Client: The target is a bacterial carrier domain-containing protein, or possibly one domain of it: MDMKDQNILDVVSASVRTTLGLRDNEPVRPDQLLFYDFAFTSMDMLDLMFRMEEHFKIMIPEETLYGLAKGDLAENEFANEGVLTTTGRERLMSLLHDSPREIFPERIHVKTFPRYCTVGAMVRLVEHQITIKEQVRCSS

The starting antibody Fv is: VH: QVQLQESGAGLVKPSETLSLTCGVAGGSISSGTWSWIRQPPGKGLEWIGEIFLFGLTDYNPSLKSRVTISVDTSKSQFSLKLSSVTAADTAVYYCARSGDWWFGSDYFRYWGQGTLVTVSS VL: DIQMTQSPSILSASVGDRVTITCRASQSIRNKVAWYQQKPGKAPTLVIYDASYLHSGVPSRFSGTESGTEFTLTISSLQPDDFATYYCQQYYDPEITFGQGTKLEIK

Backbone model:
Amino acid sequence: MDMKDQNILDVVSASVRTTLGLRDNEPVRPDQLLFYDFAFTSMDMLDLMFRMEEHFKIMIPEETLYGLAKGDLAENEFANEGVLTTTGRERLMSLLHDSPREIFPERIHVKTFPRYCTVGAMVRLVEHQITIKEQVRCSS
Amino acid sequence: QVQLQESGAGLVKPSETLSLTCGVAGGSISSGTWSWIRQPPGKGLEWIGEIFLFGLTDYNPSLKSRVTISVDTSKSQFSLKLSSVTAADTAVYYCARSGDWWFGSDYFRYWGQGTLVTVSS
Amino acid sequence: DIQMTQSPSILSASVGDRVTITCRASQSIRNKVAWYQQKPGKAPTLVIYDASYLHSGVPSRFSGTESGTEFTLTISSLQPDDFATYYCQQYYDPEITFGQGTKLEIK
Repeated sequence: MDMKDQNILDVVSASVRTTLGLRDNEPVRPDQLLFYDFAFTSMDMLDLMFRMEEHFKIMIPEETLYGLAKGDLAENEFANEGVLTTTGRERLMSLLHDSPREIFPERIHVKTFPRYCTVGAMVRLVEHQITIKEQVRCSS
Repeated sequence: QVQLQESGAGLVKPSETLSLTCGVAGGSISSGTWSWIRQPPGKGLEWIGEIFLFGLTDYNPSLKSRVTISVDTSKSQFSLKLSSVTAADTAVYYCARSGDWWFGSDYFRYWGQGTLVTVSS
Repeated sequence: DIQMTQSPSILSASVGDRVTITCRASQSIRNKVAWYQQKPGKAPTLVIYDASYLHSGVPSRFSGTESGTEFTLTISSLQPDDFATYYCQQYYDPEITFGQGTKLEIK
């Protein structure tokens, strides 16, 4: 992990502690799952995302994770009636490469994507949104 | 505080299409998950389906072939169409909101007051 | 799909009683259970979420517990306002399902 990613990780980790009311020295590791290891609720995720947006001065729209997983695939190449195709499942697992393979069920509904996110995935999501903001600023 | 209100015809003939609209006030319809739930008189609650993520839909498998849920963001409304109705579709219909963020399955914090739709010849 | 089996169907009780309503899930659903109260002619209102957390404004006589796949709603000292029908809901699986309801009526 490079220095920029370590700085983002420190902020994300501190924000996870604050969201959950953990002690300042409670370990928060990149490989821990928000849903399965920390039992995040929808409100916990909302709180975490707002903290990241405020700290880094970025936007993280609700659809960001879906859009990153889908990429340039046509809608029917990615999912059918909300359930990922084989290709769509491989795309999500590739995006979330640090999540244990065994947590991904054979049938993945698009509503459940956040369940498979680690702390590290949040770091990468934040880094992606910072990069997009910097590219827009430079091109204007 | 989100406010939801159902509207539409209260009487529908068998084999026709039930059509309802839910007006949304006090919040943005462009985020969250917007659901329809029904309750036959004297019976329990049945989830019909919902619309989420810019128009993706998810329907109860038992109703899926007859259900369409759509959103009109310019009017702050979402709607239900249930085709080929029978007397078994007589129920109070509720619109509801779940999920403010990223988790698709959630509990329903906001409910409309419900509207009775009767299917009768 | 995940079935929620709610019991009893009808519960008769008096003001001041302690009552317990149970839902059993057909599989593990973690704590993803909500409880609703519904009075005649009204929409359901949220009582409990995540199996044990009181929704804002709900009296502290209401509580929820979980043990494995069994979930309970308890009212420690029944008040006149508590006579209603109660529903559990699972939200672990994207196909939302409800228990069939428990009518809590005056004895």

How does it sit?

Consultant: The structures here are computed, and every effect on binding is a judgment from a model's assessment of the interface, not a measurement. H: and L: mark the binder's heavy and light chains, each numbered sequentially; target residues have no prefix.

In CDR-H3, H:W102 and H:F103 lie against a hydrophobic surface that includes M45, M49, L65 and P114. CDR-H2 covers E63, Y66 and V110, with H:E50 and H:D58 forming salt bridges to K111. The light chain meets F35, Y36, H109, T112 and R115.

Client: What comes of F to Y at position H:54 with Y to G at position L:91?

Consultant: Predicted binding is about the same, so the starting design remains the incumbent, our best so far. Either ring at H:54 rests against E63, and the added hydroxyl finds no evident partner. L:91 only grazes R115, with or without a side chain.

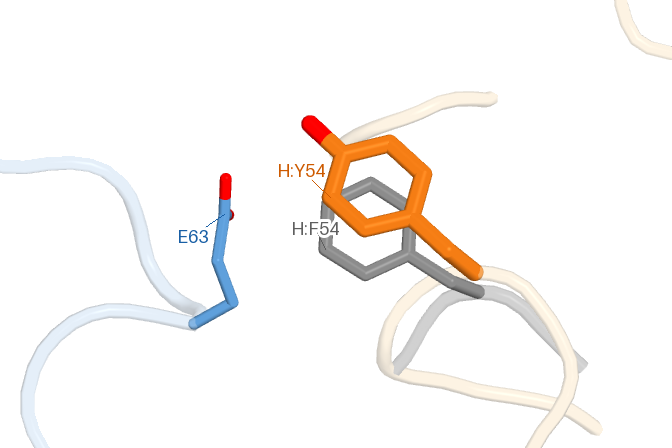
F to Y at position H:54 is shown beside E63, with the old side chain gray, the new one orange and the target blue. In every panel, a dashed line is a polar contact in that particular model; the text counts only contacts that most of the models share.

Client: And D to Q at position L:50 with Y to F at position L:92?

Consultant: This variant is predicted to bind far more weakly and is dropped. L:D50 skims T41, whereas the longer, neutral glutamine presses against it. L:F92 retains the tyrosine's contact with F35 and its backbone hydrogen bond to R115. These contacts don't explain the loss, and neither replacement can be singled out.

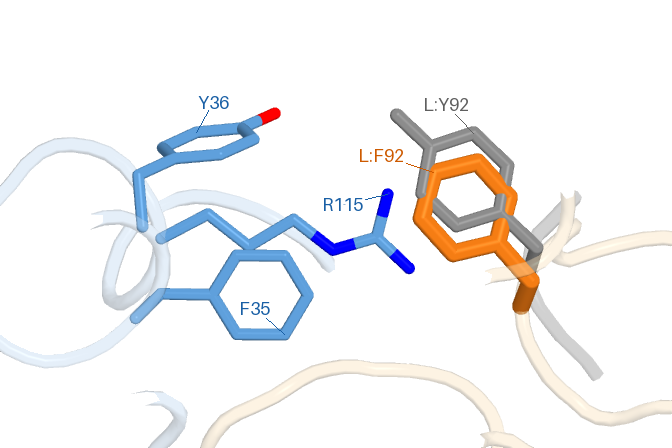
Y to F at position L:92 is shown with F35, Y36 and R115.

Client: What about D to N at position H:58?

Consultant: It is predicted to bind more tightly and becomes the incumbent. The aspartate's salt bridge to K111 and hydrogen bond to H109 both go, and the neutral asparagine just brushes H109. Meanwhile, H:W101 gains a backbone hydrogen bond to E62, and H:D100 settles against E62 despite their like charges. H:W102 leaves M45, and H:F103 leaves F35 and F40. The benefit may come from this reseating of CDR-H3.

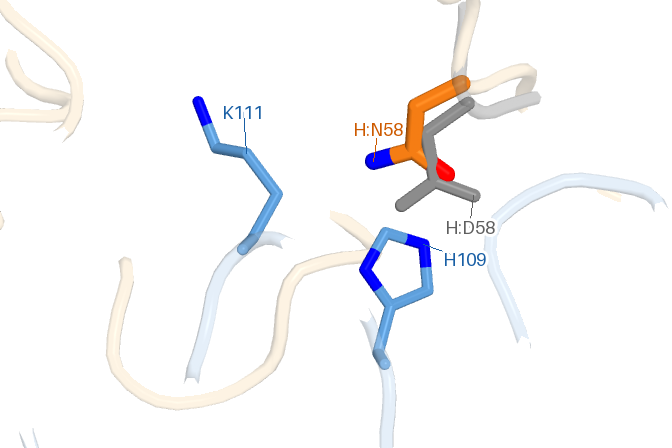
D to N at position H:58 appears with H109 and K111.

Client: How does D to S at position H:100 fare?

Consultant: Modelled binding hardly moves, and the incumbent stays. Serine replaces the close approach of two negative charges with a hydrogen bond to E62. However, H:W101 loses its L65 contact and its hydrogen bonds to E62 and V110, which may cancel the benefit.

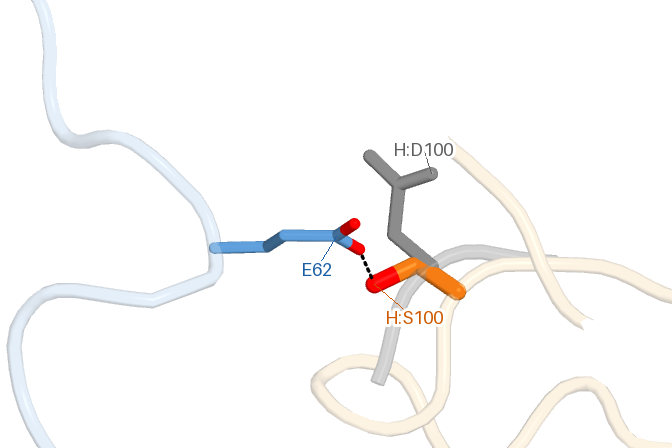
D to S at position H:100 is drawn next to E62.

Client: And L to I at position H:56?

Consultant: No real change in binding is predicted, so leucine remains. Both isomers lean on Y66, which seems indifferent to where the hydrophobic side chain branches.

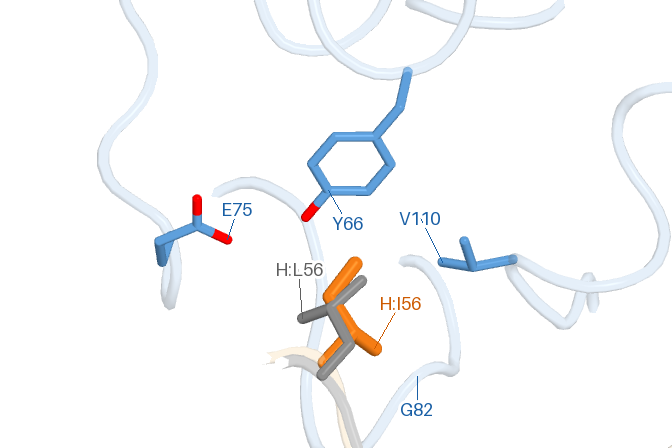
L to I at position H:56 is shown among Y66, E75, G82 and V110.

Client: What follows from D to P at position H:100 with W to M at position H:102?

Consultant: The pair is predicted to bind more tightly, and both join H:N58 in the incumbent. Proline touches E62 without aspartate's negative charge and may stiffen the loop. The flexible methionine keeps tryptophan's contacts with E62, L65 and P114 but gives up M49, M122 and L125. Nearby, H:Y107 gains a hydrogen bond to S42 as H:F103 loses one. The credit can't be divided, though the serine variant suggests that removing the charge at H:100 is not enough by itself.

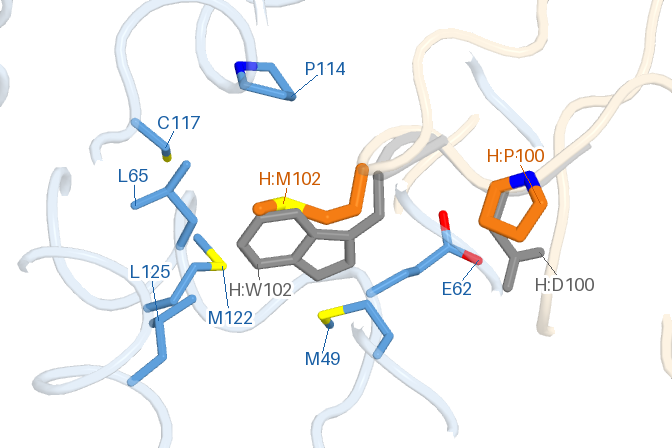
W to M at position H:102 and D to P at position H:100 appear with target residues including M49, E62, L65 and P114.

Client: What does Y to F at position L:53 do?

Consultant: It leaves predicted binding level and isn't kept. Both rings lie against T41, so the hydroxyl appears dispensable.

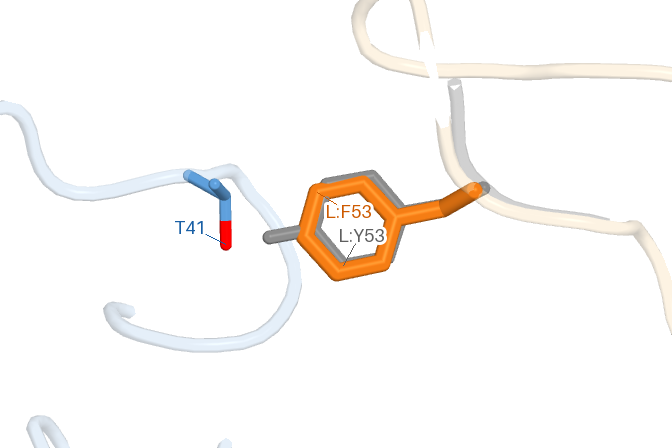
Y to F at position L:53 is shown beside T41.

Client: How about F to T at position H:103 with K to Y at position L:32?

Consultant: This variant is expected to bind much like the incumbent, which stays. The smaller, polar threonine holds on to M45 and L46, loses M49 and picks up S42. At L:32, lysine's contact with F35 gives way to tyrosine's with R115. Neighbouring residues may compensate for the missing ring, as H:P100 reaches L46 and H:M102 reaches M122. The replacements could also be offsetting each other.

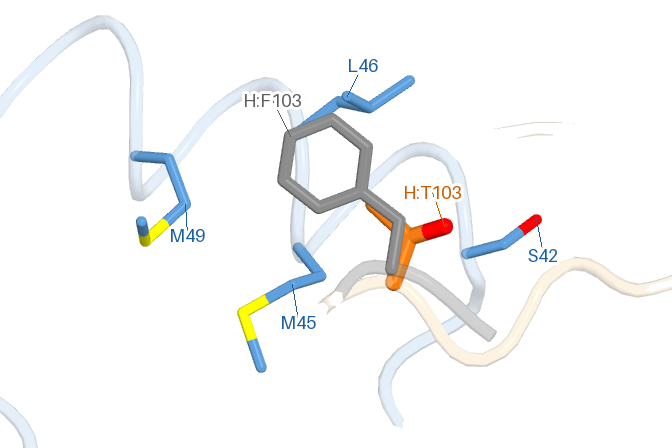
F to T at position H:103 is drawn with S42, M45, L46 and M49.

Client: And T to N at position H:33 with L to Q at position H:53?

Consultant: Together they give a design predicted to bind much more weakly, so neither is kept. H:T33 has only a glancing contact with K111, and asparagine finds no stable partner. H:L53 fits against E62, E63 and Y66, while glutamine offers just a hydrogen bond to E63. The backbone hydrogen bonds from H:G32 and H:W101 to E62 also disappear. Losing leucine's nonpolar fit plausibly unsettles this patch, but its effect isn't isolated.

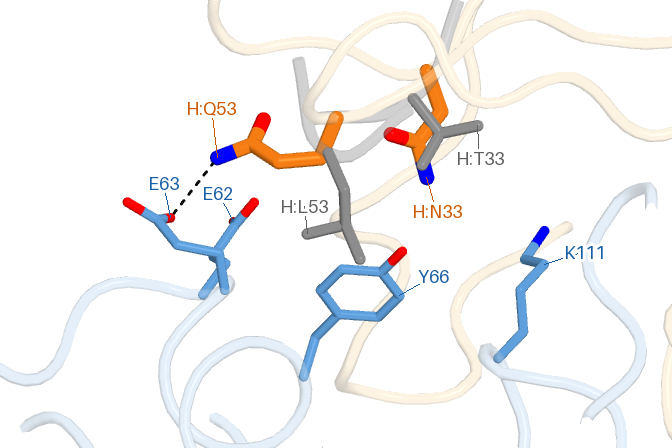
L to Q at position H:53 and T to N at position H:33 are shown with E62, E63, Y66 and K111.

Client: What happens with Y to V at position L:92?

Consultant: The variant is predicted to bind more weakly, and tyrosine stays. Valine preserves the F35 contact and the backbone hydrogen bond to R115, but no longer rests against that arginine. A broad aromatic ring probably covers it in a way that a short, branched side chain cannot.

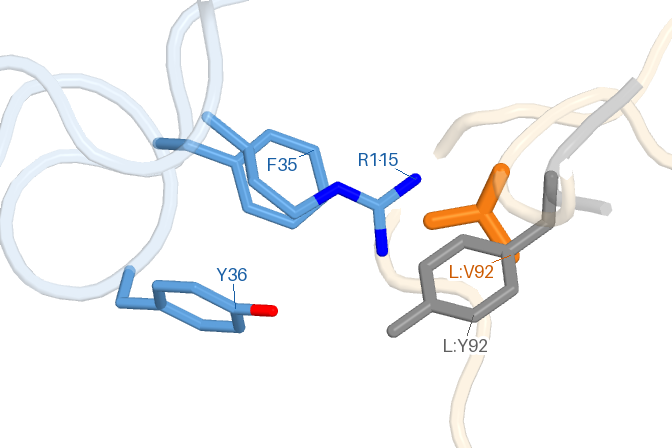
Y to V at position L:92 appears with F35, Y36 and R115.

Client: And M to F at position H:102?

Consultant: Computed binding is essentially unchanged, so methionine is retained. Phenylalanine keeps E62, L65 and P114 and also reaches M45, M49, M122 and L125. That wider hydrophobic contact brings no evident reward.

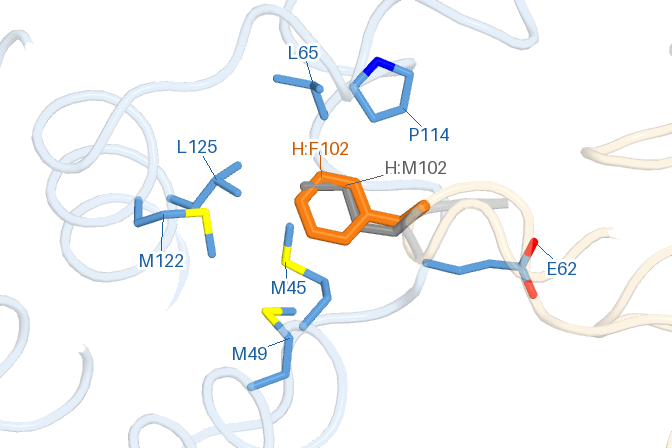
M to F at position H:102 is shown among M45, M49, E62, L65, P114, M122 and L125.

Client: What about Y to Q at position L:49?

Consultant: The prediction is a tie, and the incumbent holds. This framework tyrosine sits against M43, whereas glutamine only skirts S42 and M43, and L:Y53 comes away from T41. Those contacts seem to contribute little.

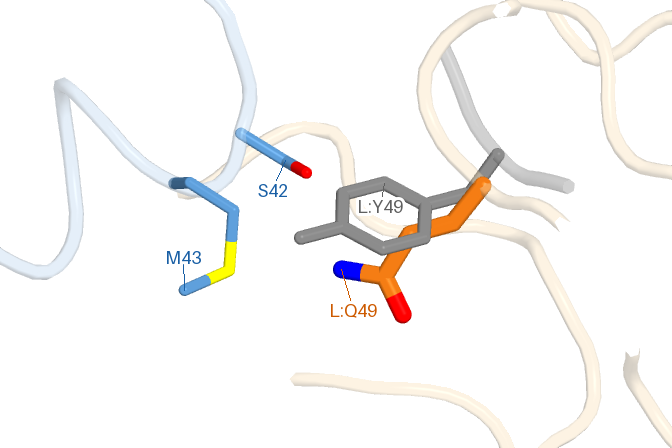
Y to Q at position L:49 is drawn beside S42 and M43.

Client: How does F to W at position H:103 turn out?

Consultant: It is predicted to bind far more weakly and is set aside. Tryptophan meets M45, L46 and M49 just as phenylalanine does, but H:W101 loses L65, F113 and its hydrogen bond to the V110 backbone. The bulkier ring probably shifts the loop at its neighbour's expense, and new contacts with E62 and S42 apparently don't make up for it.

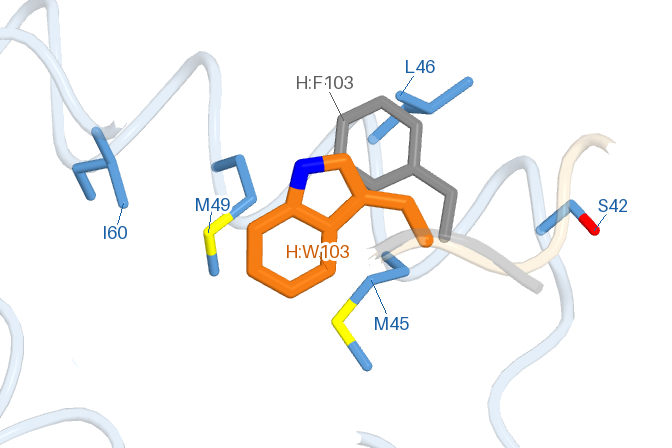
F to W at position H:103 appears with S42, M45, L46, M49 and I60.

Client: And F to K at position H:54?

Consultant: Binding is predicted to stay much the same, so the replacement isn't adopted. Lysine could in principle pair with E63, yet it makes only faint contact where the ring sits snugly.

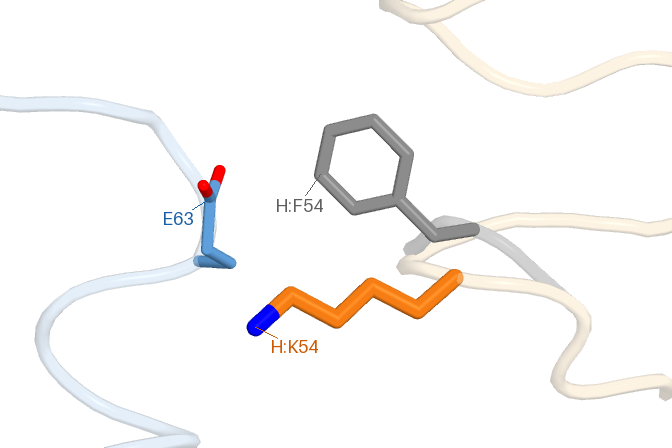
F to K at position H:54 is shown next to E63.

Client: What of F to L at position H:54?

Consultant: Modelled binding is comparable, and phenylalanine stays. Leucine has no lasting contact with the target, which suggests that the ring's contact with E63 matters little.

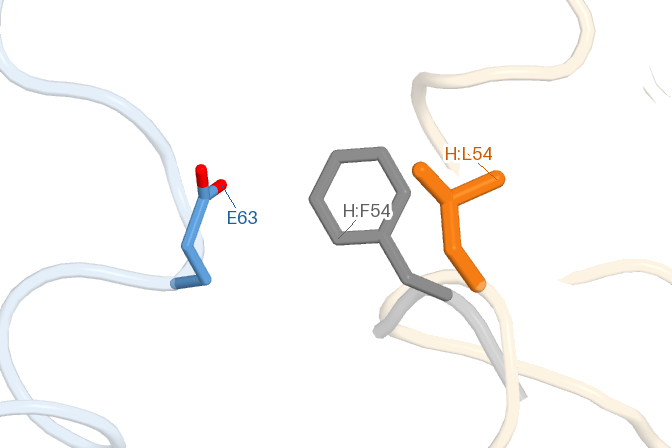
F to L at position H:54 is drawn with E63.

Client: Which design is best overall?

Consultant: The one carrying D to N at position H:58, D to P at position H:100 and W to M at position H:102. It is predicted to bind far more tightly than the start, and its interface is modelled with confidence: VH: QVQLQESGAGLVKPSETLSLTCGVAGGSISSGTWSWIRQPPGKGLEWIGEIFLFGLTNYNPSLKSRVTISVDTSKSQFSLKLSSVTAADTAVYYCARSGPWMFGSDYFRYWGQGTLVTVSS VL: DIQMTQSPSILSASVGDRVTITCRASQSIRNKVAWYQQKPGKAPTLVIYDASYLHSGVPSRFSGTESGTEFTLTISSLQPDDFATYYCQQYYDPEITFGQGTKLEIK

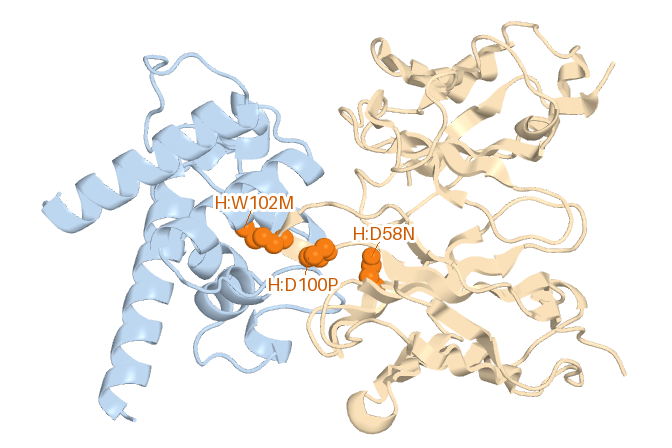
The whole final complex is shown with the target pale blue, the binder pale orange and the side chains that differ from the start as orange spheres.

Client: So what does this target want from a binder?

Consultant: The predictions favor a well-seated, hydrophobic CDR-H3. H:W101 lies against L65, Y66, K111, F113 and P114 and hydrogen bonds to E62 and V110, while H:F103 covers M45, L46 and M49. Proline at H:100 is favored together with methionine at H:102, where phenylalanine does about as well. Neutral asparagine is preferred to aspartate at H:58, leaving H:E50 and H:D106 to pair with K111.

They also favor an aromatic ring at L:92 against F35 and R115, and probably a nonpolar side chain at H:53. Positions H:54, H:56, L:49 and L:53 tolerate the replacements tried. The predictions argue against tryptophan at H:103 and valine at L:92, and against two pairings: asparagine at H:33 with glutamine at H:53, and glutamine at L:50 with phenylalanine at L:92.